The target was a cupin type-2 domain-containing protein from Pseudomonadota, possibly one domain of a longer chain. Its site consisted mostly of loops, mixing charged side chains with a proline-rich stretch.

Target sequence: MAVRSFAVQPNSTESYWQPVPANGFVEVHVSKHRTQTHTPFESGVQEVSVDGFVREHAHSDHEELILVYSGTGAAVIEGEEFPMKPGTTLYLSPREKHKFVNQGTEPLRFFWVLMPGGLSDFFKAIGKPRTGGEPAPAPFPRPDDVGQIEADTVFAKLD

Starting binder, a 63-residue minibinder: MSDDLSGLTPKQREIRRELRAILRAALKSGADDDDVERLYWAVVPIFVRLTGGSAAQFYRYRR

Co-folded model of the target and the binder:
Amino acid sequence: MAVRSFAVQPNSTESYWQPVPANGFVEVHVSKHRTQTHTPFESGVQEVSVDGFVREHAHSDHEELILVYSGTGAAVIEGEEFPMKPGTTLYLSPREKHKFVNQGTEPLRFFWVLMPGGLSDFFKAIGKPRTGGEPAPAPFPRPDDVGQIEADTVFAKLD
Amino acid sequence: MSDDLSGLTPKQREIRRELRAILRAALKSGADDDDVERLYWAVVPIFVRLTGGSAAQFYRYRR
């Protein structure tokens, strides 16, 4: 047995506040740095603040699965809009552009799975360490070198 | 409302609502992500100056 089964509770693993415009935070529940999973992936959750959005992006060599569990919004995938609401599942193919917009009055919350992993490195590089239960910091900008961070992690260049 | 409005005066709530509506309108207009992000950074200081509030109060959301 290479890896034993485990559970991850909210606020119990590495977590990062996110910069404008998503704001909110991510938690990394299954990290490639802590667990050598049989099939390579990473997983966690993200909370996008009211009036926040996850900027349009694509992953070069990664599939992504999104499972919405709270809040409402929209996904724009290659220019087509899809509702995001509790129960919505999104499959995101490599190199397909996508954007998530919170359109509700509460945080938009979803599980994310990236196959293979690498999102944890990105979230750490652009975010600030978070301890669960603490209040959000003042809004902060994306790093000046965010383009290089994207290139070094899991993002495709758009065009 | 699911926003956390505790500790805001009626004027702070009104100005906050109006400035956030501008951000939402920009998103719905199909504005480029960079332009919407730039607008975010423009409206927060305006909220602080007009209301005496803080940046945190501008984007406060339900716990």

Every structure and binding outcome here came from computation rather than experiment.

The first trial put serine in place of the binder's Asp3 and histidine in place of Tyr40, yielding a design predicted to grip about as firmly as the running best, then the starting binder. Asp3 had only grazed the target, and serine made no lasting contact. Tyr40, on helix 2, had rested against the target's Val20 and Pro139, while the smaller histidine reached only Val20 in a shifted pose. Neither edit was kept.

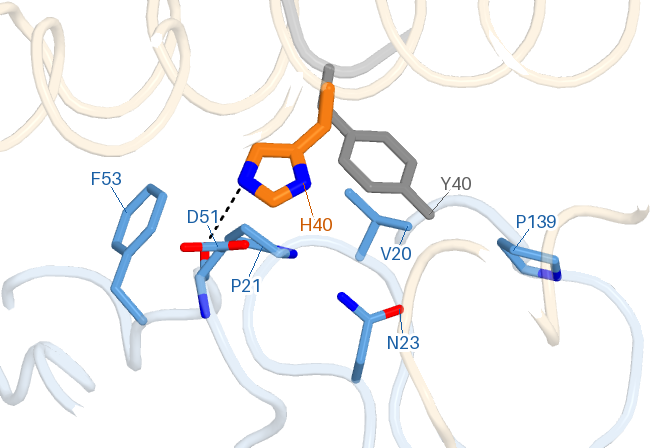
Histidine in place of the binder's Tyr40 near the target's Val20 and Pro139, with the old side chain gray, the new one orange and target residues blue. In every panel, a dashed line is a polar contact in that particular model; only those that persist from model to model count as bonds in the text.

With glutamate in place of the binder's Asp3 and aspartate in place of Tyr40, predicted binding went down. The design could not be placed reliably on the target. A charge beside the target's nonpolar Val20 and Pro139 may have been costly, though neither edit was tested alone.

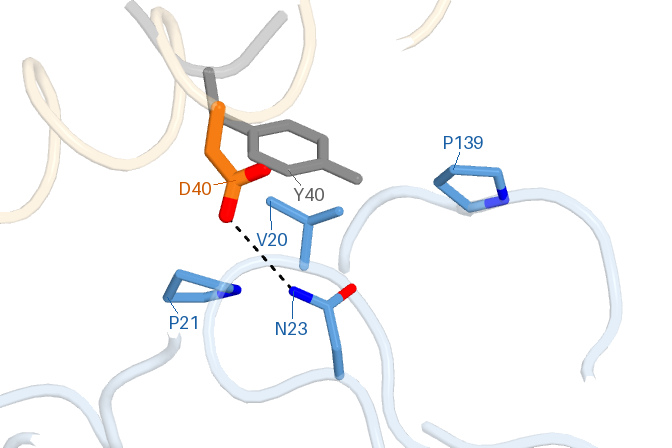
Aspartate in place of the binder's Tyr40, with the target's Val20 and Pro139.

For glutamate in place of the binder's Asp33 and arginine in place of Glu37, predicted binding worsened greatly, and the pose became uncertain. On helix 2, Asp33 had formed a salt bridge with the target's Lys99, hydrogen-bonded to the backbone of Glu56 and lain against Phe53 and Arg55. Glu37 had paired with the target's Arg55 and Arg142, which would probably repel another arginine.

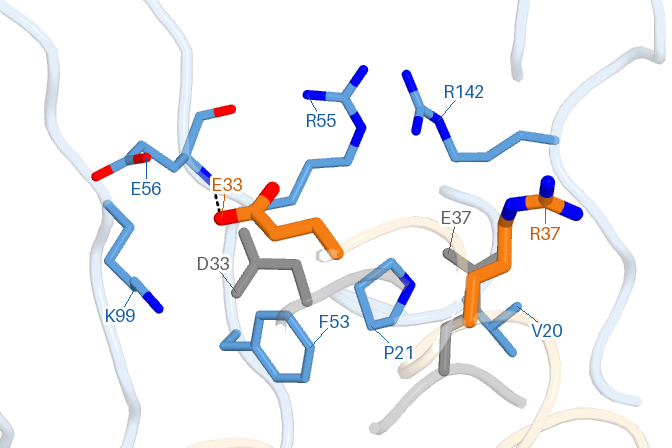
Glutamate and arginine in place of the binder's Asp33 and Glu37, near the target's Arg55, Lys99 and Arg142.

Threonine in place of the binder's Asp33 and aspartate in place of Glu37 were evaluated next. This design was expected to bind far more weakly than the running best and had no dependable pose. Threonine removed the charge facing the target's Lys99, while the shorter aspartate may have fallen short of the target's arginines.

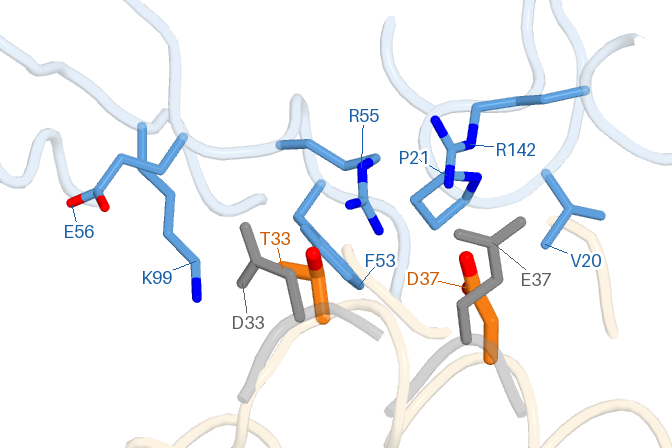
Threonine and aspartate in place of the binder's Asp33 and Glu37, laid onto the earlier pose beside the target's Arg55, Lys99 and Arg142.

Leucine in place of the binder's Arg24 and proline in place of Glu37 yielded a much looser predicted grip, with no trustworthy placement. Arg24, on helix 1, had formed a salt bridge with the target's Asp51. Both edits removed charge partners, and proline may also have distorted helix 2.

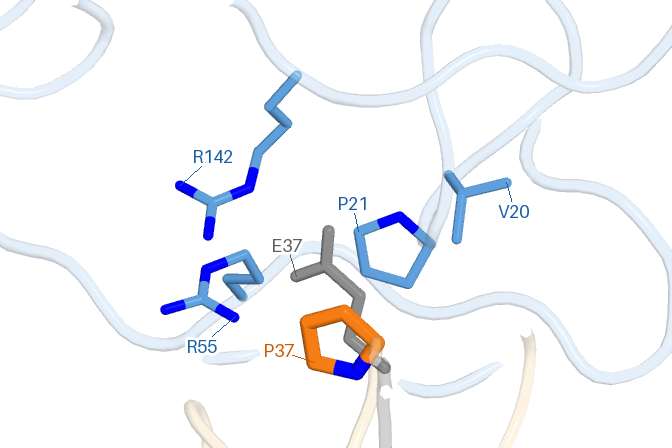
Proline in place of the binder's Glu37, laid onto the earlier pose near the target's Arg55 and Arg142.

With isoleucine in place of the binder's Leu27 and asparagine in place of Asp33, predicted binding fell steeply and the pose was unresolved. Leu27, on helix 1, had leaned on the target's Phe53. Isoleucine stayed nonpolar, whereas asparagine kept roughly aspartate's shape without its charge, making the lost pairing with the target's Lys99 a plausible cause.

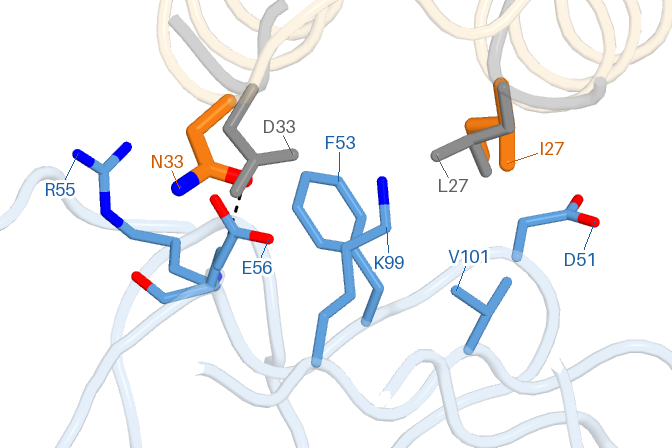
Isoleucine and asparagine in place of the binder's Leu27 and Asp33, with the target's Phe53 and Lys99.

For valine in place of the binder's Leu27 and alanine in place of its Gly53, predicted binding improved. Valine kept the contact with the target's Phe53 and added Val101, suggesting that a compact side chain suited this nonpolar patch. The binder's loop position 53 had no lasting target contact before or after, though an indirect contribution remained possible. Both edits entered the running best.

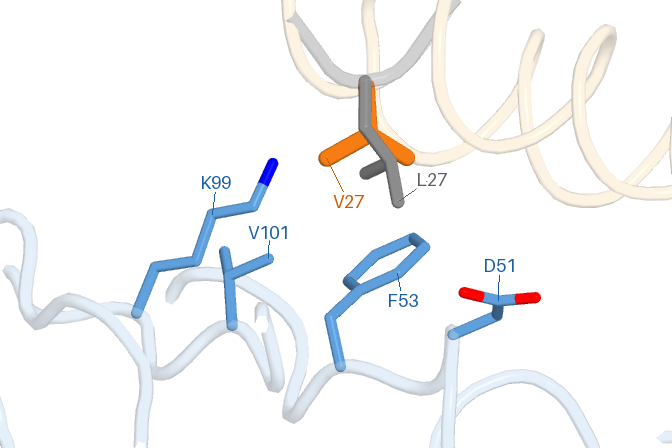
Valine in place of the binder's Leu27, beside the target's Phe53 and Val101.

Threonine in place of the binder's Tyr40 and isoleucine in place of Val44 gave a design expected to bind far more strongly than the running best. Threonine, like the tyrosine in that design, touched the target's Val20. Val44 had made no regular contact, but the longer isoleucine reached the target's Pro139, plausibly burying more nonpolar surface. Elsewhere, the binder's Tyr61 gained the target's Glu106, while its Ala55 slipped from Pro139 and its Arg20 lost a hydrogen bond to the target's Val50 backbone. Both edits were carried forward, their separate contributions unknown.

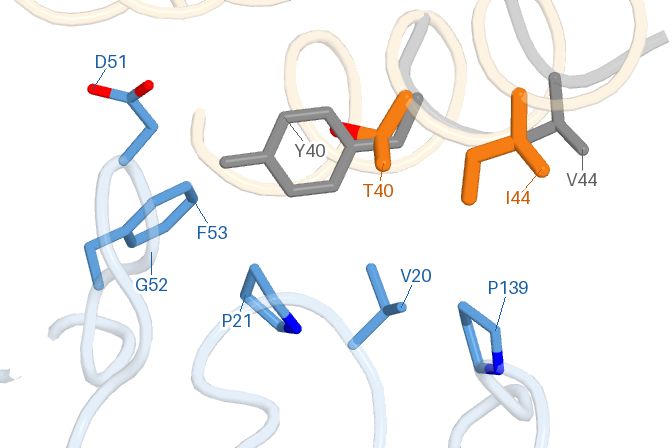
Threonine and isoleucine in place of the binder's Tyr40 and Val44, with the target's Val20 and Pro139.

Tryptophan in place of the binder's Arg20 and valine in place of Thr40 yielded a far weaker modelled grip. Arg20, on helix 1, had lain against the target's Val50 and Asp51, forming a salt bridge with the latter. Tryptophan merely touched Asp51, and valine kept threonine's contact with the target's Val20. The binder's Arg16 took up a bridge to Asp51, but its Val27 left the target's Phe53 and Val101, so the damage may have spread along the helix.

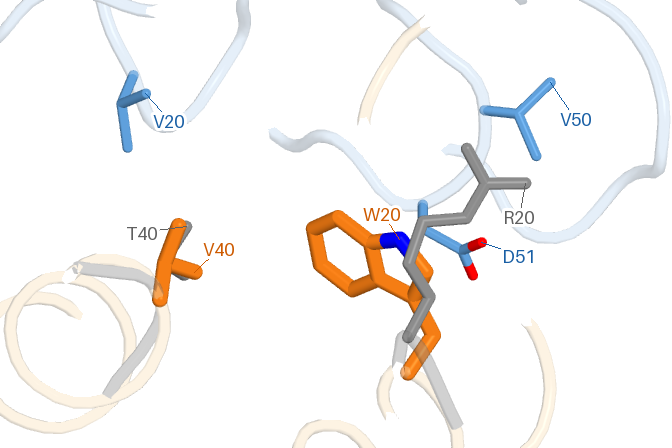
Tryptophan and valine in place of the binder's Arg20 and Thr40, near the target's Val20, Val50 and Asp51.

With arginine in place of the binder's Lys28 and alanine in place of Val36, predicted binding declined. Neither residue at position 28 engaged the target consistently. Alanine on helix 2 still met the target's Phe53 but presumably covered less of the ring than valine had. The binder's Asp34 also lost its salt bridge to the target's Arg142.

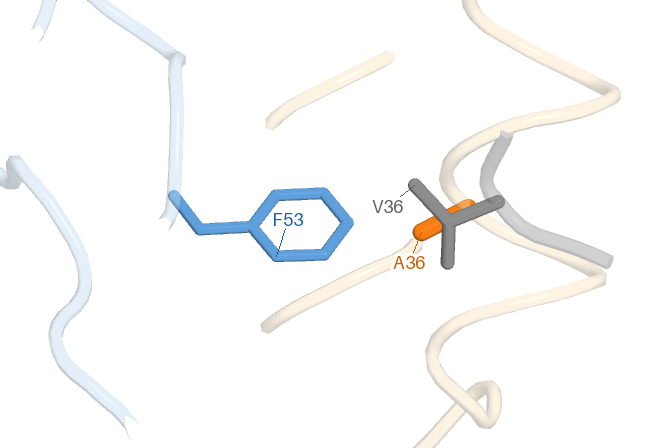
Alanine in place of the binder's Val36, with the target's Phe53.

For lysine in place of the binder's Asp3 and isoleucine in place of Val27, predicted binding held about steady. Position 3 stayed clear of the interface, which may explain why reversing its charge was tolerated. Isoleucine retained the target's Phe53 but not Val101. The running best stood.

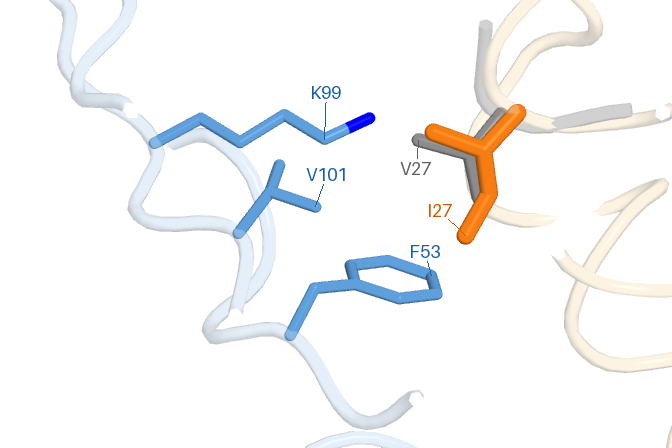
Isoleucine in place of the binder's Val27, near the target's Phe53 and Val101.

Phenylalanine in place of the binder's Arg24 and isoleucine in place of Val27 gave a design expected to bind more weakly than the running best. Phenylalanine could form no salt bridge and only brushed the target's Asp51, while isoleucine touched both Phe53 and Val101. Because isoleucine had been tolerated in the preceding trial, losing the arginine was the likelier cause.

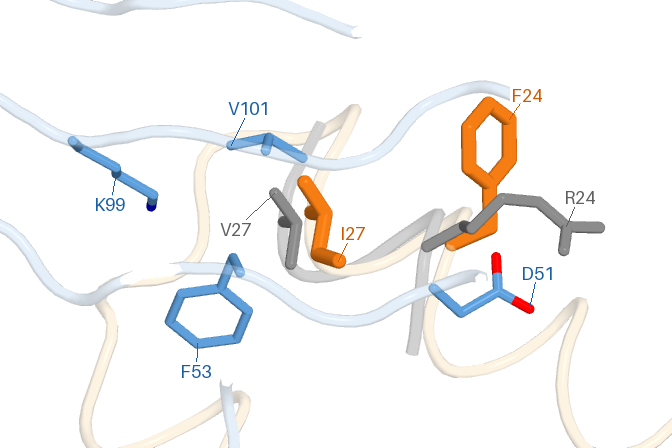
Phenylalanine and isoleucine in place of the binder's Arg24 and Val27, with the target's Asp51, Phe53 and Val101.

Proline in place of the binder's Asp33 and leucine in place of its Ala55 yielded a much poorer predicted grip and no credible pose. Proline could not pair with the target's Lys99 or hydrogen-bond to Glu56. The alanine, on helix 3, had skimmed the target's Ala138 and Pro139, where leucine may have been too bulky.

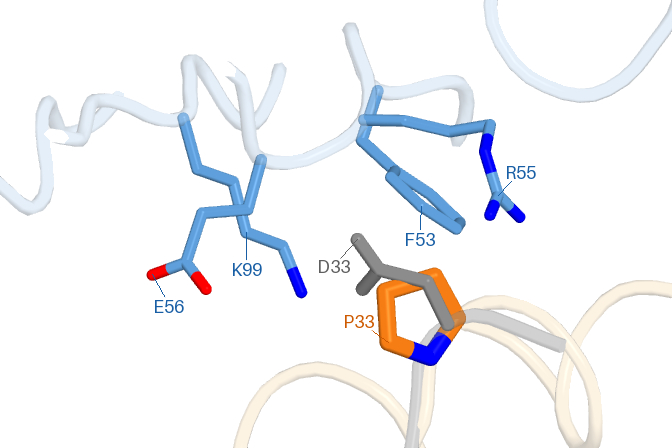
Proline in place of the binder's Asp33, laid onto the earlier pose near the target's Glu56 and Lys99.

With phenylalanine in place of the binder's Trp41 and alanine in place of Tyr59, predicted binding dropped sharply. Phenylalanine met the same target residues as tryptophan (Val20, Pro139, Phe140 and Pro141), though with a smaller ring. Tyr59, on helix 3, had spanned the target's Asn23, Ser49 and Pro139, of which alanine kept only Pro139. Either loss of aromatic surface could have mattered.

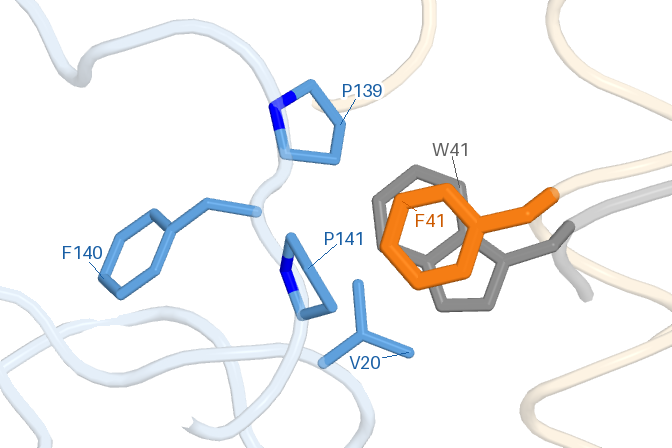
Phenylalanine in place of the binder's Trp41, among the target's Val20, Pro139, Phe140 and Pro141.

For serine in place of the binder's Asp33 and leucine in place of Glu37, predicted binding worsened greatly, leaving the pose in doubt. Neither replacement could form salt bridges, which probably left the target's Arg55, Lys99 and Arg142 short of partners.

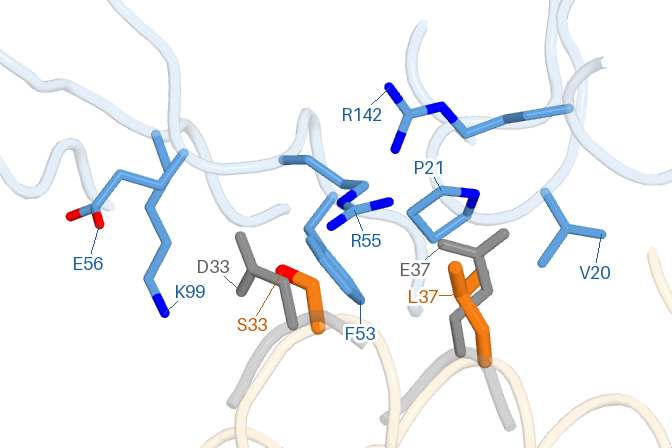
Serine and leucine in place of the binder's Asp33 and Glu37, with the target's Arg55, Lys99 and Arg142.

Leucine in place of the binder's Ser2 and tryptophan in place of Ile44 gave a design expected to bind far more weakly than the running best, without a reliable pose. Ser2 had no lasting contact in the running best, whereas Ile44 sat against the target's Pro139, so crowding by tryptophan was one plausible explanation.

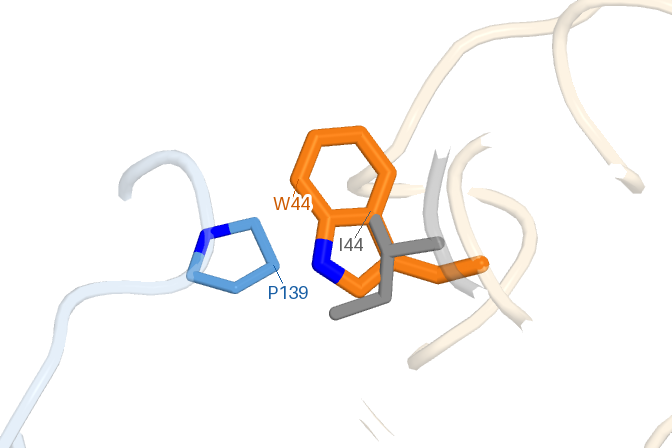
Tryptophan in place of the binder's Ile44, beside the target's Pro139.

The best design overall came from the eighth trial and carried Val27, Thr40, Ile44 and Ala53. It was predicted to bind far better than the starting binder, with an interface modelled with confidence.

Final sequence: MSDDLSGLTPKQREIRRELRAILRAAVKSGADDDDVERLTWAVIPIFVRLTGASAAQFYRYRR

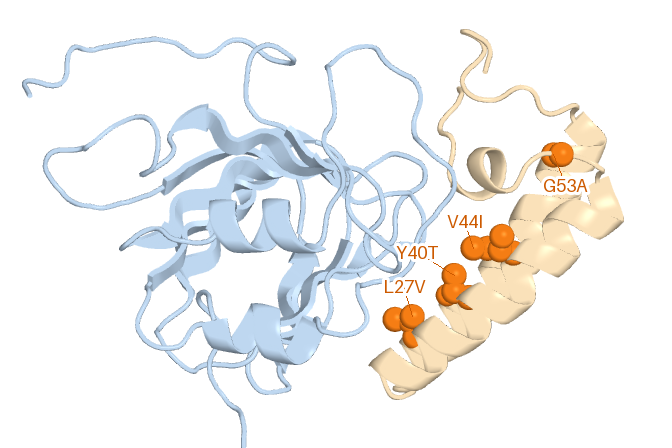
The final complex, with the target pale blue, the binder pale orange and side chains differing from the start as orange spheres.

For this target, the predictions favored matched charges around nonpolar packing. The binder's Asp33, Asp34 and Glu37 supplied acids for the target's Lys99, Arg55 and Arg142, and its Arg20 and Arg24 paired with the target's Asp51. The target's Phe53 suited branched nonpolar side chains at binder positions 27 and 36. The patch around the target's Val20 and Pro139 was best served by the binder's small Thr40, medium-sized Ile44 and large aromatic Trp41 and Tyr59.

Because edits came in pairs, individual effects remained inferences. The predictions argued against replacing the binder's Asp33 or Glu37, even with the other acid, or giving up either arginine facing the target's Asp51. They also disfavored shrinking binder positions 36, 41 and 59, putting an acid at 40 or placing a bulky ring at 44.